Biochemist: The target is a papain fold toxin domain-containing protein from Flavobacteriales: MKGEILTLRSETDYIWSNTFNQTITKNSEHVAVKVGNIVYDNLFPKWIEYSKWLMDLEVGRYPVPMPTITPF

The starting binder is a nanobody, numbered sequentially along its chain: QVQLVETGGGLVQAGGSLRLSCAASGNSVIFNLMGWYRQAPGKQRELVAAIFSNERAYYADSVQGRFTISRDNAKNAVYLQMNSLTPEDTAVYFCNAVDYRRGEYYGEEDYWGQGTQVTVSS

Here is the predicted structure of the unmutated complex.
């Protein structure tokens, strides 16, 4: 099975979630797994579509750059 | 069982405005994300706007500044105010709602309306 590890590294200590209306980390980092267009992230019960995951965590907007991608 | 009901579509002259409404029936749960997609003949469905339960909104570049999405969590409803319409906005518009919490039974639950036609004449 081919997948990608998505690592978010905030330029501050915090990453915000719109679904939970709160910060989800205090150590700058959050990790999820992407397979195709589907993201597996402990925040969401089963999975979330990649574009919705980007919107939820404000990815690509300061302070959260686009993820570092590590294939596996 | 959730049903999304869209209203507000129709025929309008270029430069005009329309307001789309979508309300969920049969459900007391506030959706995490609600939004509008559109599909023109021969094209793929594309996101127009989405809004989270905390009211954070996102827009496609092509509608930014002209369209406004809003929601009423008490009514489980989402609205799209469409101003400065052009013929390129002609499409079937679909309401979408997402409930991540219900995914424990069969995966994520995306709910879709039947679509409402928006036609913008020059």
């Amino acid at each position: 099975m081919k997948g990608e590890i998505l690592t978010l590294r905030s330029e501050t200590d915090y990453i915000w979630s719109n679904t939970f209306n709160q910060t989800i980390t205090k150590n700058s980092e959050h990790v999820a797994v992407k397979v195709g267009n589907i993201v597996y992230d402990n925040l969401f019960p089963k999975w979330i579509e990649y574009s919705k995951w980007l919107m939820d965590l404000e990815v690509g907007r300061y302070p959260v750059p686009m993820p570092t991608i590590t294939p596996f | 069982q959730v049903q999304l009901v869209e209203t507000g579509g129709g025929l309008v002259q270029a430069g005009g405005s329309l307001r789309l409404s979508c309300a969920a029936s049969g459900n007391s749960v506030i959706f995490n994300l609600m939004g509008w997609y559109r599909q023109a003949p021969g094209k793929q469905r594309e996101l127009v706007a989405a809004i989270f339960s905390n009211e954070r909104a996102y827009y496609a570049d092509s509608v930014q500044g002209r369209f406004t999405i809003s929601r009423d969590n008490a009514k489980n409803a989402v609205y799209l105010q469409m101003n400065s319409l052009t013929p390129e906005d002609t499409a079937v518009y679909f309401c979408n709602a997402v409930d991540y919490r219900r995914g424990e039974y069969y995966g994520e639950e995306d709910y879709w309306g039947q679509g409402t036609q928006v036609t913008v004449s020059s």

Structural biologist: Every structure and outcome here is a computed view of the interface, not a laboratory measurement.

Biochemist: Is glycine in place of the binder's Arg56 harmful or helpful?

Structural biologist: Harmful, the prediction suggests. In CDR2, Arg56 rests against the target's Asn18 and forms a salt bridge with its Glu58. With glycine, no reliable pose emerges. Those contacts probably outweigh any repulsion from nearby target Arg61.

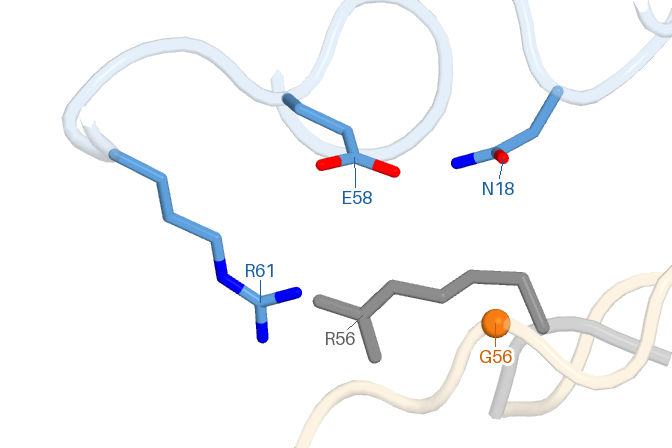
Glycine (orange) in place of Arg56 (gray), with target Asn18, Glu58 and Arg61 (blue). Only one of the repeated predictions is pictured each time, with dashes for its possible hydrogen bonds; the text counts only contacts that most of the models share.

Biochemist: How do threonine in place of Asn54 and isoleucine in place of Gly107 affect the bound state?

Structural biologist: It is predicted to be destabilised, with no dependable pose. Asn54 in CDR2 hydrogen-bonds to target Asn18 and Asn21, while Gly107 in CDR3 grazes target Lys46 and Trp47. Threonine may be too short to keep those bonds, though either mutation could be responsible.

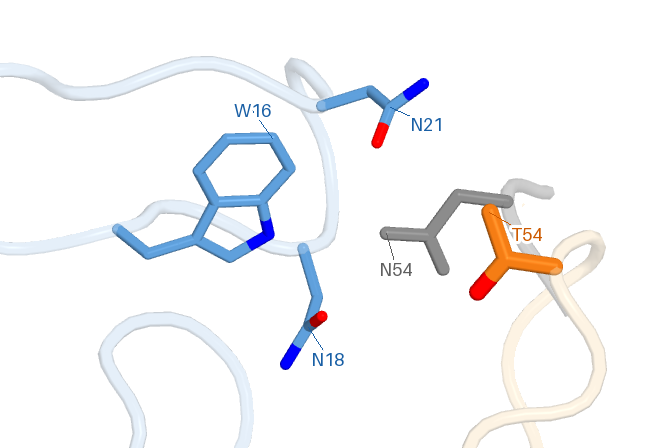
Threonine in place of Asn54, with target Trp16, Asn18 and Asn21.

Biochemist: What do arginine in place of Leu33 and glycine in place of Glu104 do to affinity?

Structural biologist: They lower predicted affinity sharply, leaving the pose uncertain. Leu33 in CDR1 lies against target Lys52, so arginine could bring like charges together. Glu104 in CDR3 bonds to target Lys46 through its backbone, which glycine retains but may loosen.

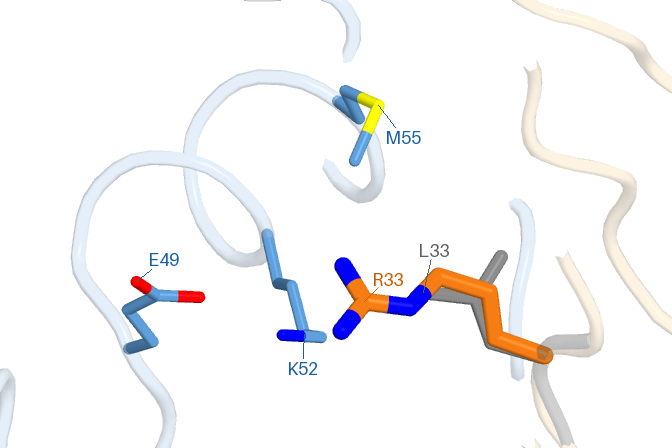
Arginine in place of Leu33, overlaid on the parent's pose, with target Glu49, Lys52 and Met55.

Biochemist: Hypothetically, would asparagine in place of Ser53 make binding worse or better?

Structural biologist: Neither, by prediction, so the parent sequence stays. Ser53 in CDR2 has no stable target contact, and asparagine only brushes target Asn18 and Thr19, apparently too lightly to matter.

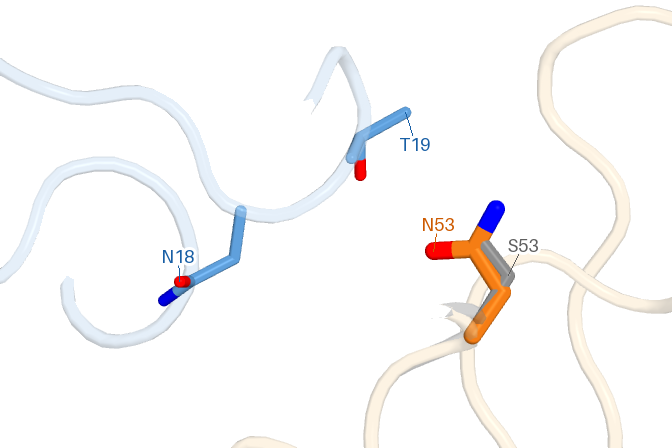
Asparagine in place of Ser53, with target Asn18 and Thr19.

Biochemist: Give me a call on leucine in place of Phe52 with valine in place of Asn54: keep, cut or indifferent?

Structural biologist: Cut; predicted binding is much worse, with no convincing pose. The ring of Phe52 in CDR2 sits against target Asn18, Met55 and Asp56. Leucine offers less flat surface, and valine cannot make Asn54's side-chain hydrogen bonds. Both losses may contribute.

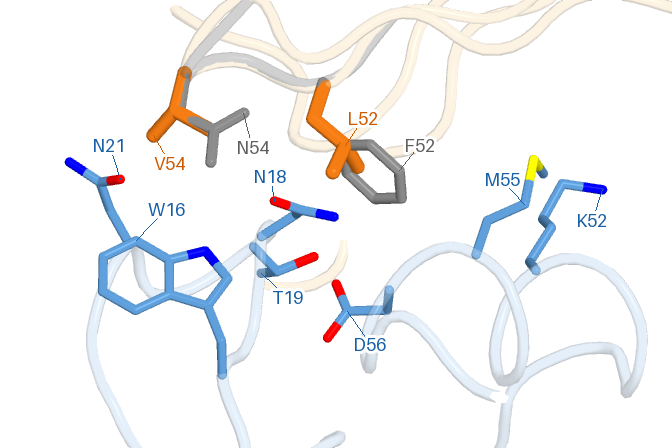
Leucine and valine in place of Phe52 and Asn54, overlaid on the parent's pose, with target Asn18, Asn21, Met55 and Asp56.

Biochemist: Is proline in place of Phe52, with threonine in place of Tyr106, harmful or helpful?

Structural biologist: Very harmful, apparently, and the model cannot place this candidate reliably. Proline removes the aromatic ring and constrains the backbone. Tyr106 in CDR3 only skims target Lys46, so I suspect proline, although the effects are not separated.

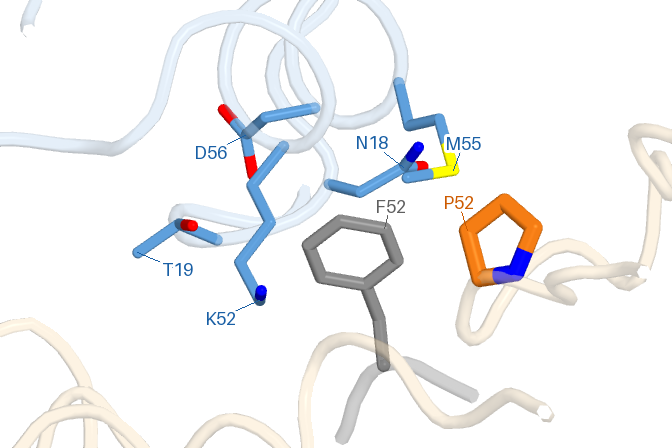
Proline in place of Phe52, with target Asn18, Met55 and Asp56.

Biochemist: What happens to the bound state with valine in place of Leu33 and tryptophan in place of Tyr100?

Structural biologist: It is greatly destabilised in the prediction, with no trustworthy pose. Tyr100 in CDR3 nestles against the target's hydrophobic Phe44, Pro45 and Ile48. Tryptophan may be too bulky there, while valine may fall short of target Lys52.

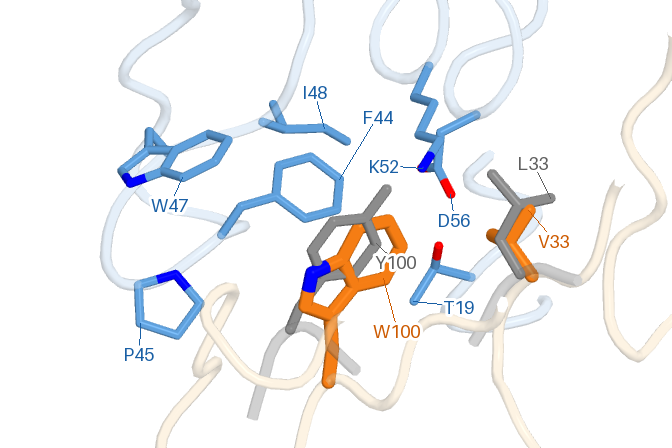
Tryptophan and valine in place of Tyr100 and Leu33, with target Phe44, Pro45, Ile48 and Lys52.

Biochemist: What do glycine in place of Arg101 and tyrosine in place of Glu108 do to affinity?

Structural biologist: They raise predicted affinity, and both CDR3 mutations enter the parent sequence. Glu108 hardly reaches target Lys46 and Trp47, whereas tyrosine packs against both. Arg101 has no lasting contact, and glycine just brushes target Pro45. The ring plausibly adds useful surface, but removing arginine could also help near the target's lysines.

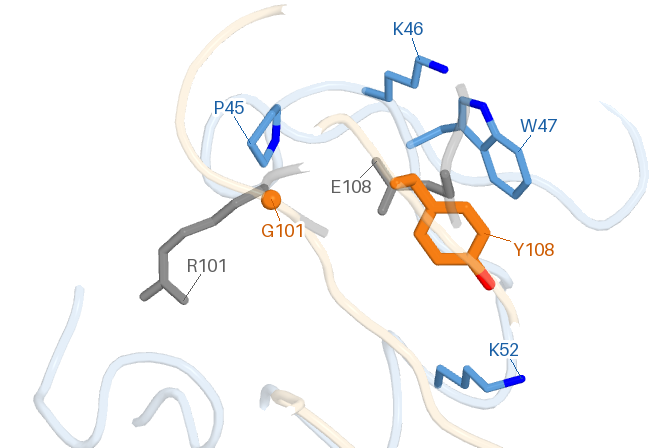
Tyrosine and glycine in place of Glu108 and Arg101, with target Pro45, Lys46, Trp47 and Lys52.

Biochemist: Would isoleucine in place of Leu33, with arginine back in place of Gly101, make binding worse or better?

Structural biologist: Worse, as modelled. Isoleucine still meets target Lys52, and arginine, like glycine, grazes target Pro45. Elsewhere, binder Asn54 loses its bond to the backbone of target Asn18 and its packing against Asn18 and Asn21. That may outweigh gains such as a hydrogen bond from binder Asn96 to target Lys52.

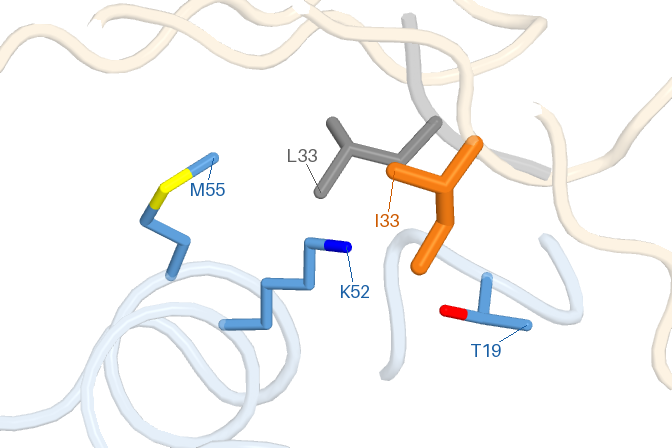
Isoleucine in place of Leu33, with target Thr19, Lys52 and Met55.

Biochemist: Keep, cut or indifferent on tyrosine in place of Phe52?

Structural biologist: Cut; computed binding worsens. Tyrosine keeps the contacts with target Asn18, Met55 and Asp56 and adds a hydrogen bond to Asp56's backbone. However, binder Asn54 and Val98 lose their packing against target Asn18 and Lys52, respectively. Accommodating the hydroxyl may cost more than its bond returns.

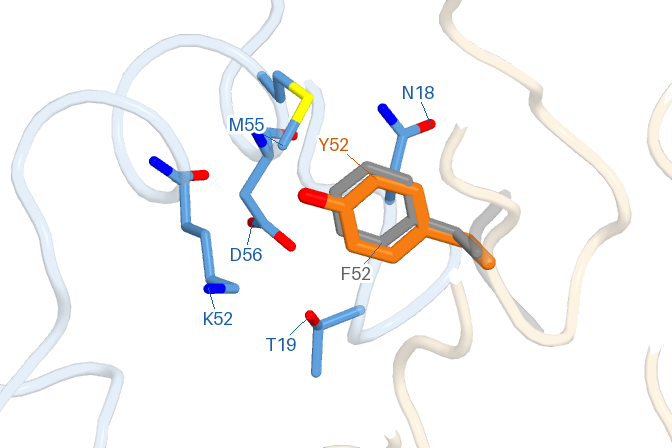
Tyrosine in place of Phe52, with target Asn18, Lys52, Met55 and Asp56.

Biochemist: Is phenylalanine in place of Tyr58 harmful or helpful?

Structural biologist: Helpful, according to the prediction, and it joins the parent sequence. This CDR2 tyrosine packs against target Met55 and hydrogen-bonds to its backbone and to target Glu58. Phenylalanine gives up both bonds but lies against target Met55, Glu58 and Arg61. Broader packing seems to matter more here, even though binder Asn54 loses some contact with target Asn21.

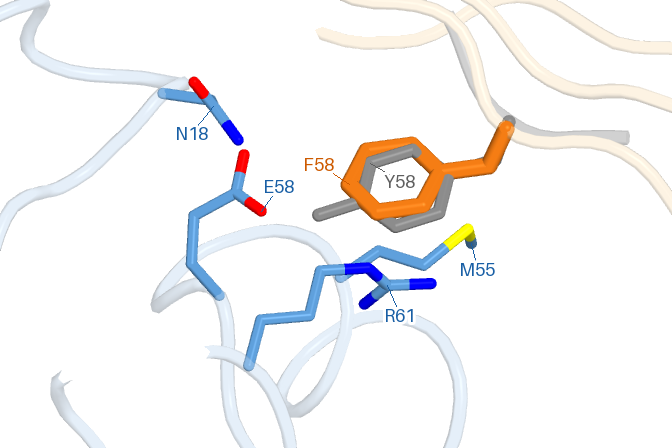
Phenylalanine in place of Tyr58, with target Met55, Glu58 and Arg61.

Biochemist: How would you characterise the bound state with asparagine in place of Asp99 and tyrosine in place of Gly103?

Structural biologist: Essentially unaltered in the model, so neither is carried forward. These CDR3 positions make no consistent target contact before or after, which probably explains it.

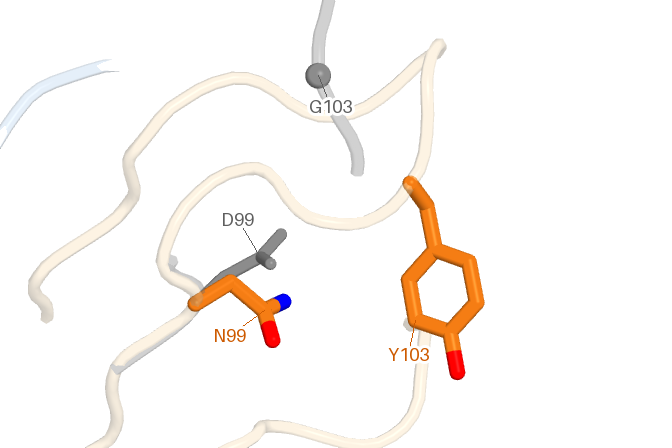
Tyrosine and asparagine in place of Gly103 and Asp99, with the parent overlaid on the new pose and no target residue nearby.

Biochemist: What does serine in place of Tyr105 do to affinity?

Structural biologist: Nothing meaningful; predicted affinity holds steady, and the parent sequence stands. Neither side chain engages the target steadily, so this CDR3 ring looks dispensable for the interface.

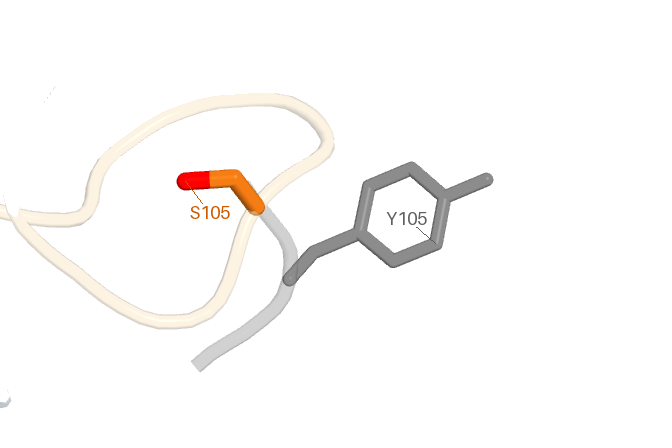
Serine in place of Tyr105, with the parent overlaid on the new pose and no target residue nearby.

Biochemist: Would aspartate in place of Val98, with tyrosine in place of Gly103, make binding worse or better?

Structural biologist: Better, by prediction, and this candidate becomes the parent sequence. Val98 in CDR3 simply leans on target Lys52; aspartate keeps that contact and forms salt bridges with target Lys46 and Lys52. Binder Asn32 and Asn96 gain hydrogen bonds to target Thr19 and Lys52, respectively, while framework Tyr37 loses its bond to that lysine. Tyr103 merely grazes target Pro45, so charge pairing is the likelier explanation, though aspartate is not tested alone.

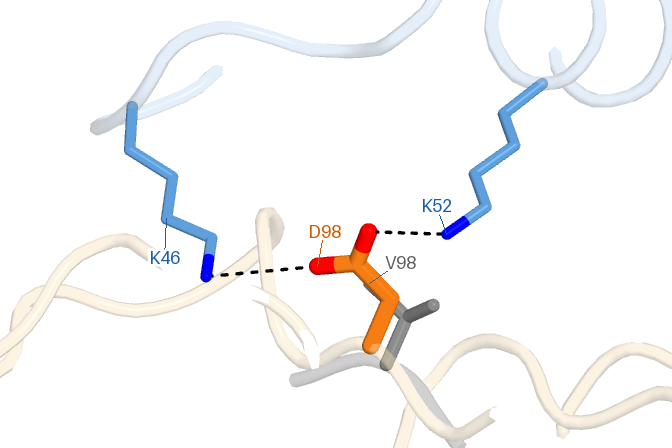
Aspartate in place of Val98, with target Lys46 and Lys52.

Biochemist: What is your call on arginine in place of Tyr100 with alanine in place of Tyr108?

Structural biologist: Cut; binding is expected to worsen. In the current parent, Tyr100 hydrogen-bonds to target Thr19 and Asp56 and packs among target Phe44, Lys46, Ile48 and Asp56. Arginine instead meets target Trp47 and puts positive charge near target Lys52. Alanine scarcely touches target Lys46, losing Tyr108's packing and backbone hydrogen bond there. Either mutation could hurt.

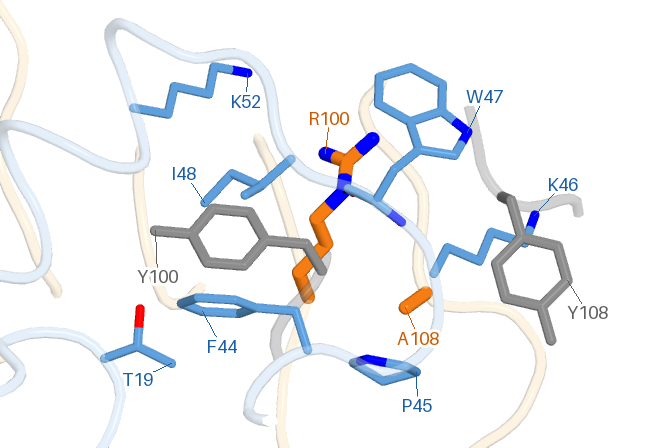
Arginine and alanine in place of Tyr100 and Tyr108, with target Phe44, Lys46, Trp47 and Lys52.

Biochemist: Is tryptophan in place of Phe58, with glycine in place of Tyr100, harmful or helpful?

Structural biologist: Very harmful, the model suggests. Tryptophan keeps target Met55 but loses target Glu58 and Arg61, and glycine reduces Tyr100's network to a faint touch on target Phe44. Binder Asn54 also loses contacts with target Asn18 and Asn21. Weakening two patches at once may explain the size of the drop.

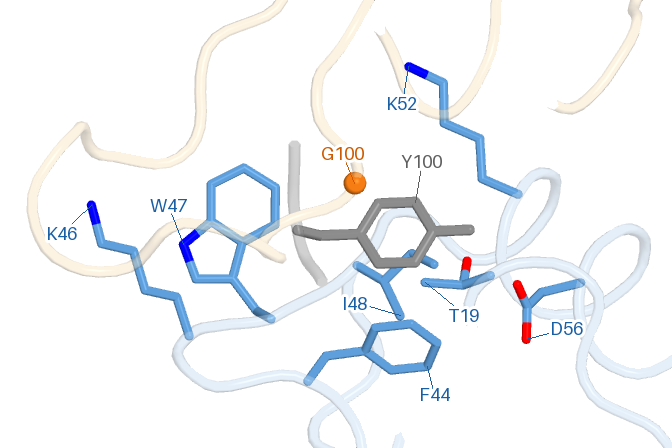
Glycine in place of Tyr100, with target Thr19, Phe44, Lys46, Ile48 and Asp56.

Biochemist: Which candidate is best overall?

Structural biologist: The one carrying Phe58, Asp98, Gly101, Tyr103 and Tyr108, which has a confidently modelled interface and is predicted to bind far better than the start: QVQLVETGGGLVQAGGSLRLSCAASGNSVIFNLMGWYRQAPGKQRELVAAIFSNERAFYADSVQGRFTISRDNAKNAVYLQMNSLTPEDTAVYFCNADDYGRYEYYGYEDYWGQGTQVTVSS

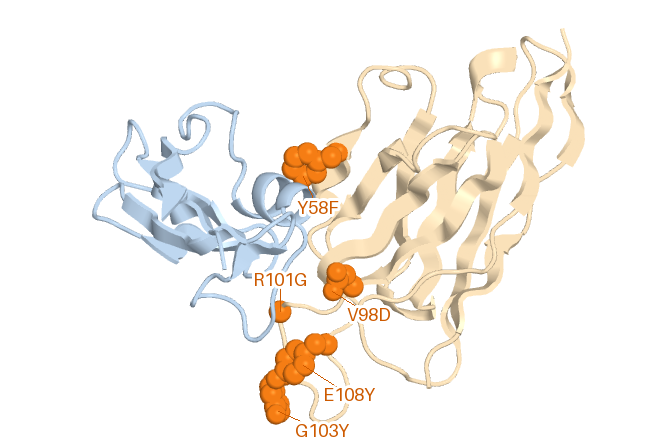
The final complex, with the target pale blue, the binder pale orange and side chains that differ from the start as orange spheres.

Biochemist: So what does this target want from a binder?

Structural biologist: The predictions favour two patches. Around target Met55, they prefer plain phenylalanine rings at binder positions 52 and 58, supported by Leu47 and Ala50. Beside these, binder Asn54 supplies an amide for target Asn18 and Asn21, and binder Arg56 a positive charge for target Glu58.

Around target Lys46 and Lys52, they favour negative charge and aromatic packing. On the binder, Asp98 bridges both lysines, while Leu33, Asn96 and Asp110 also engage Lys52. Binder Tyr100 combines hydrophobic contact with hydrogen bonds, and Tyr108 lies against target Lys46.

They argue against hydroxyls on the rings at binder positions 52 and 58, and against stripping away Arg56. With less certainty, because the mutations come in pairs, they also disfavour arginine near target Lys52 and replacing binder Leu33, Asn54 or Tyr100. An extra hydrogen bond seems a poor trade when it disturbs the surrounding packing.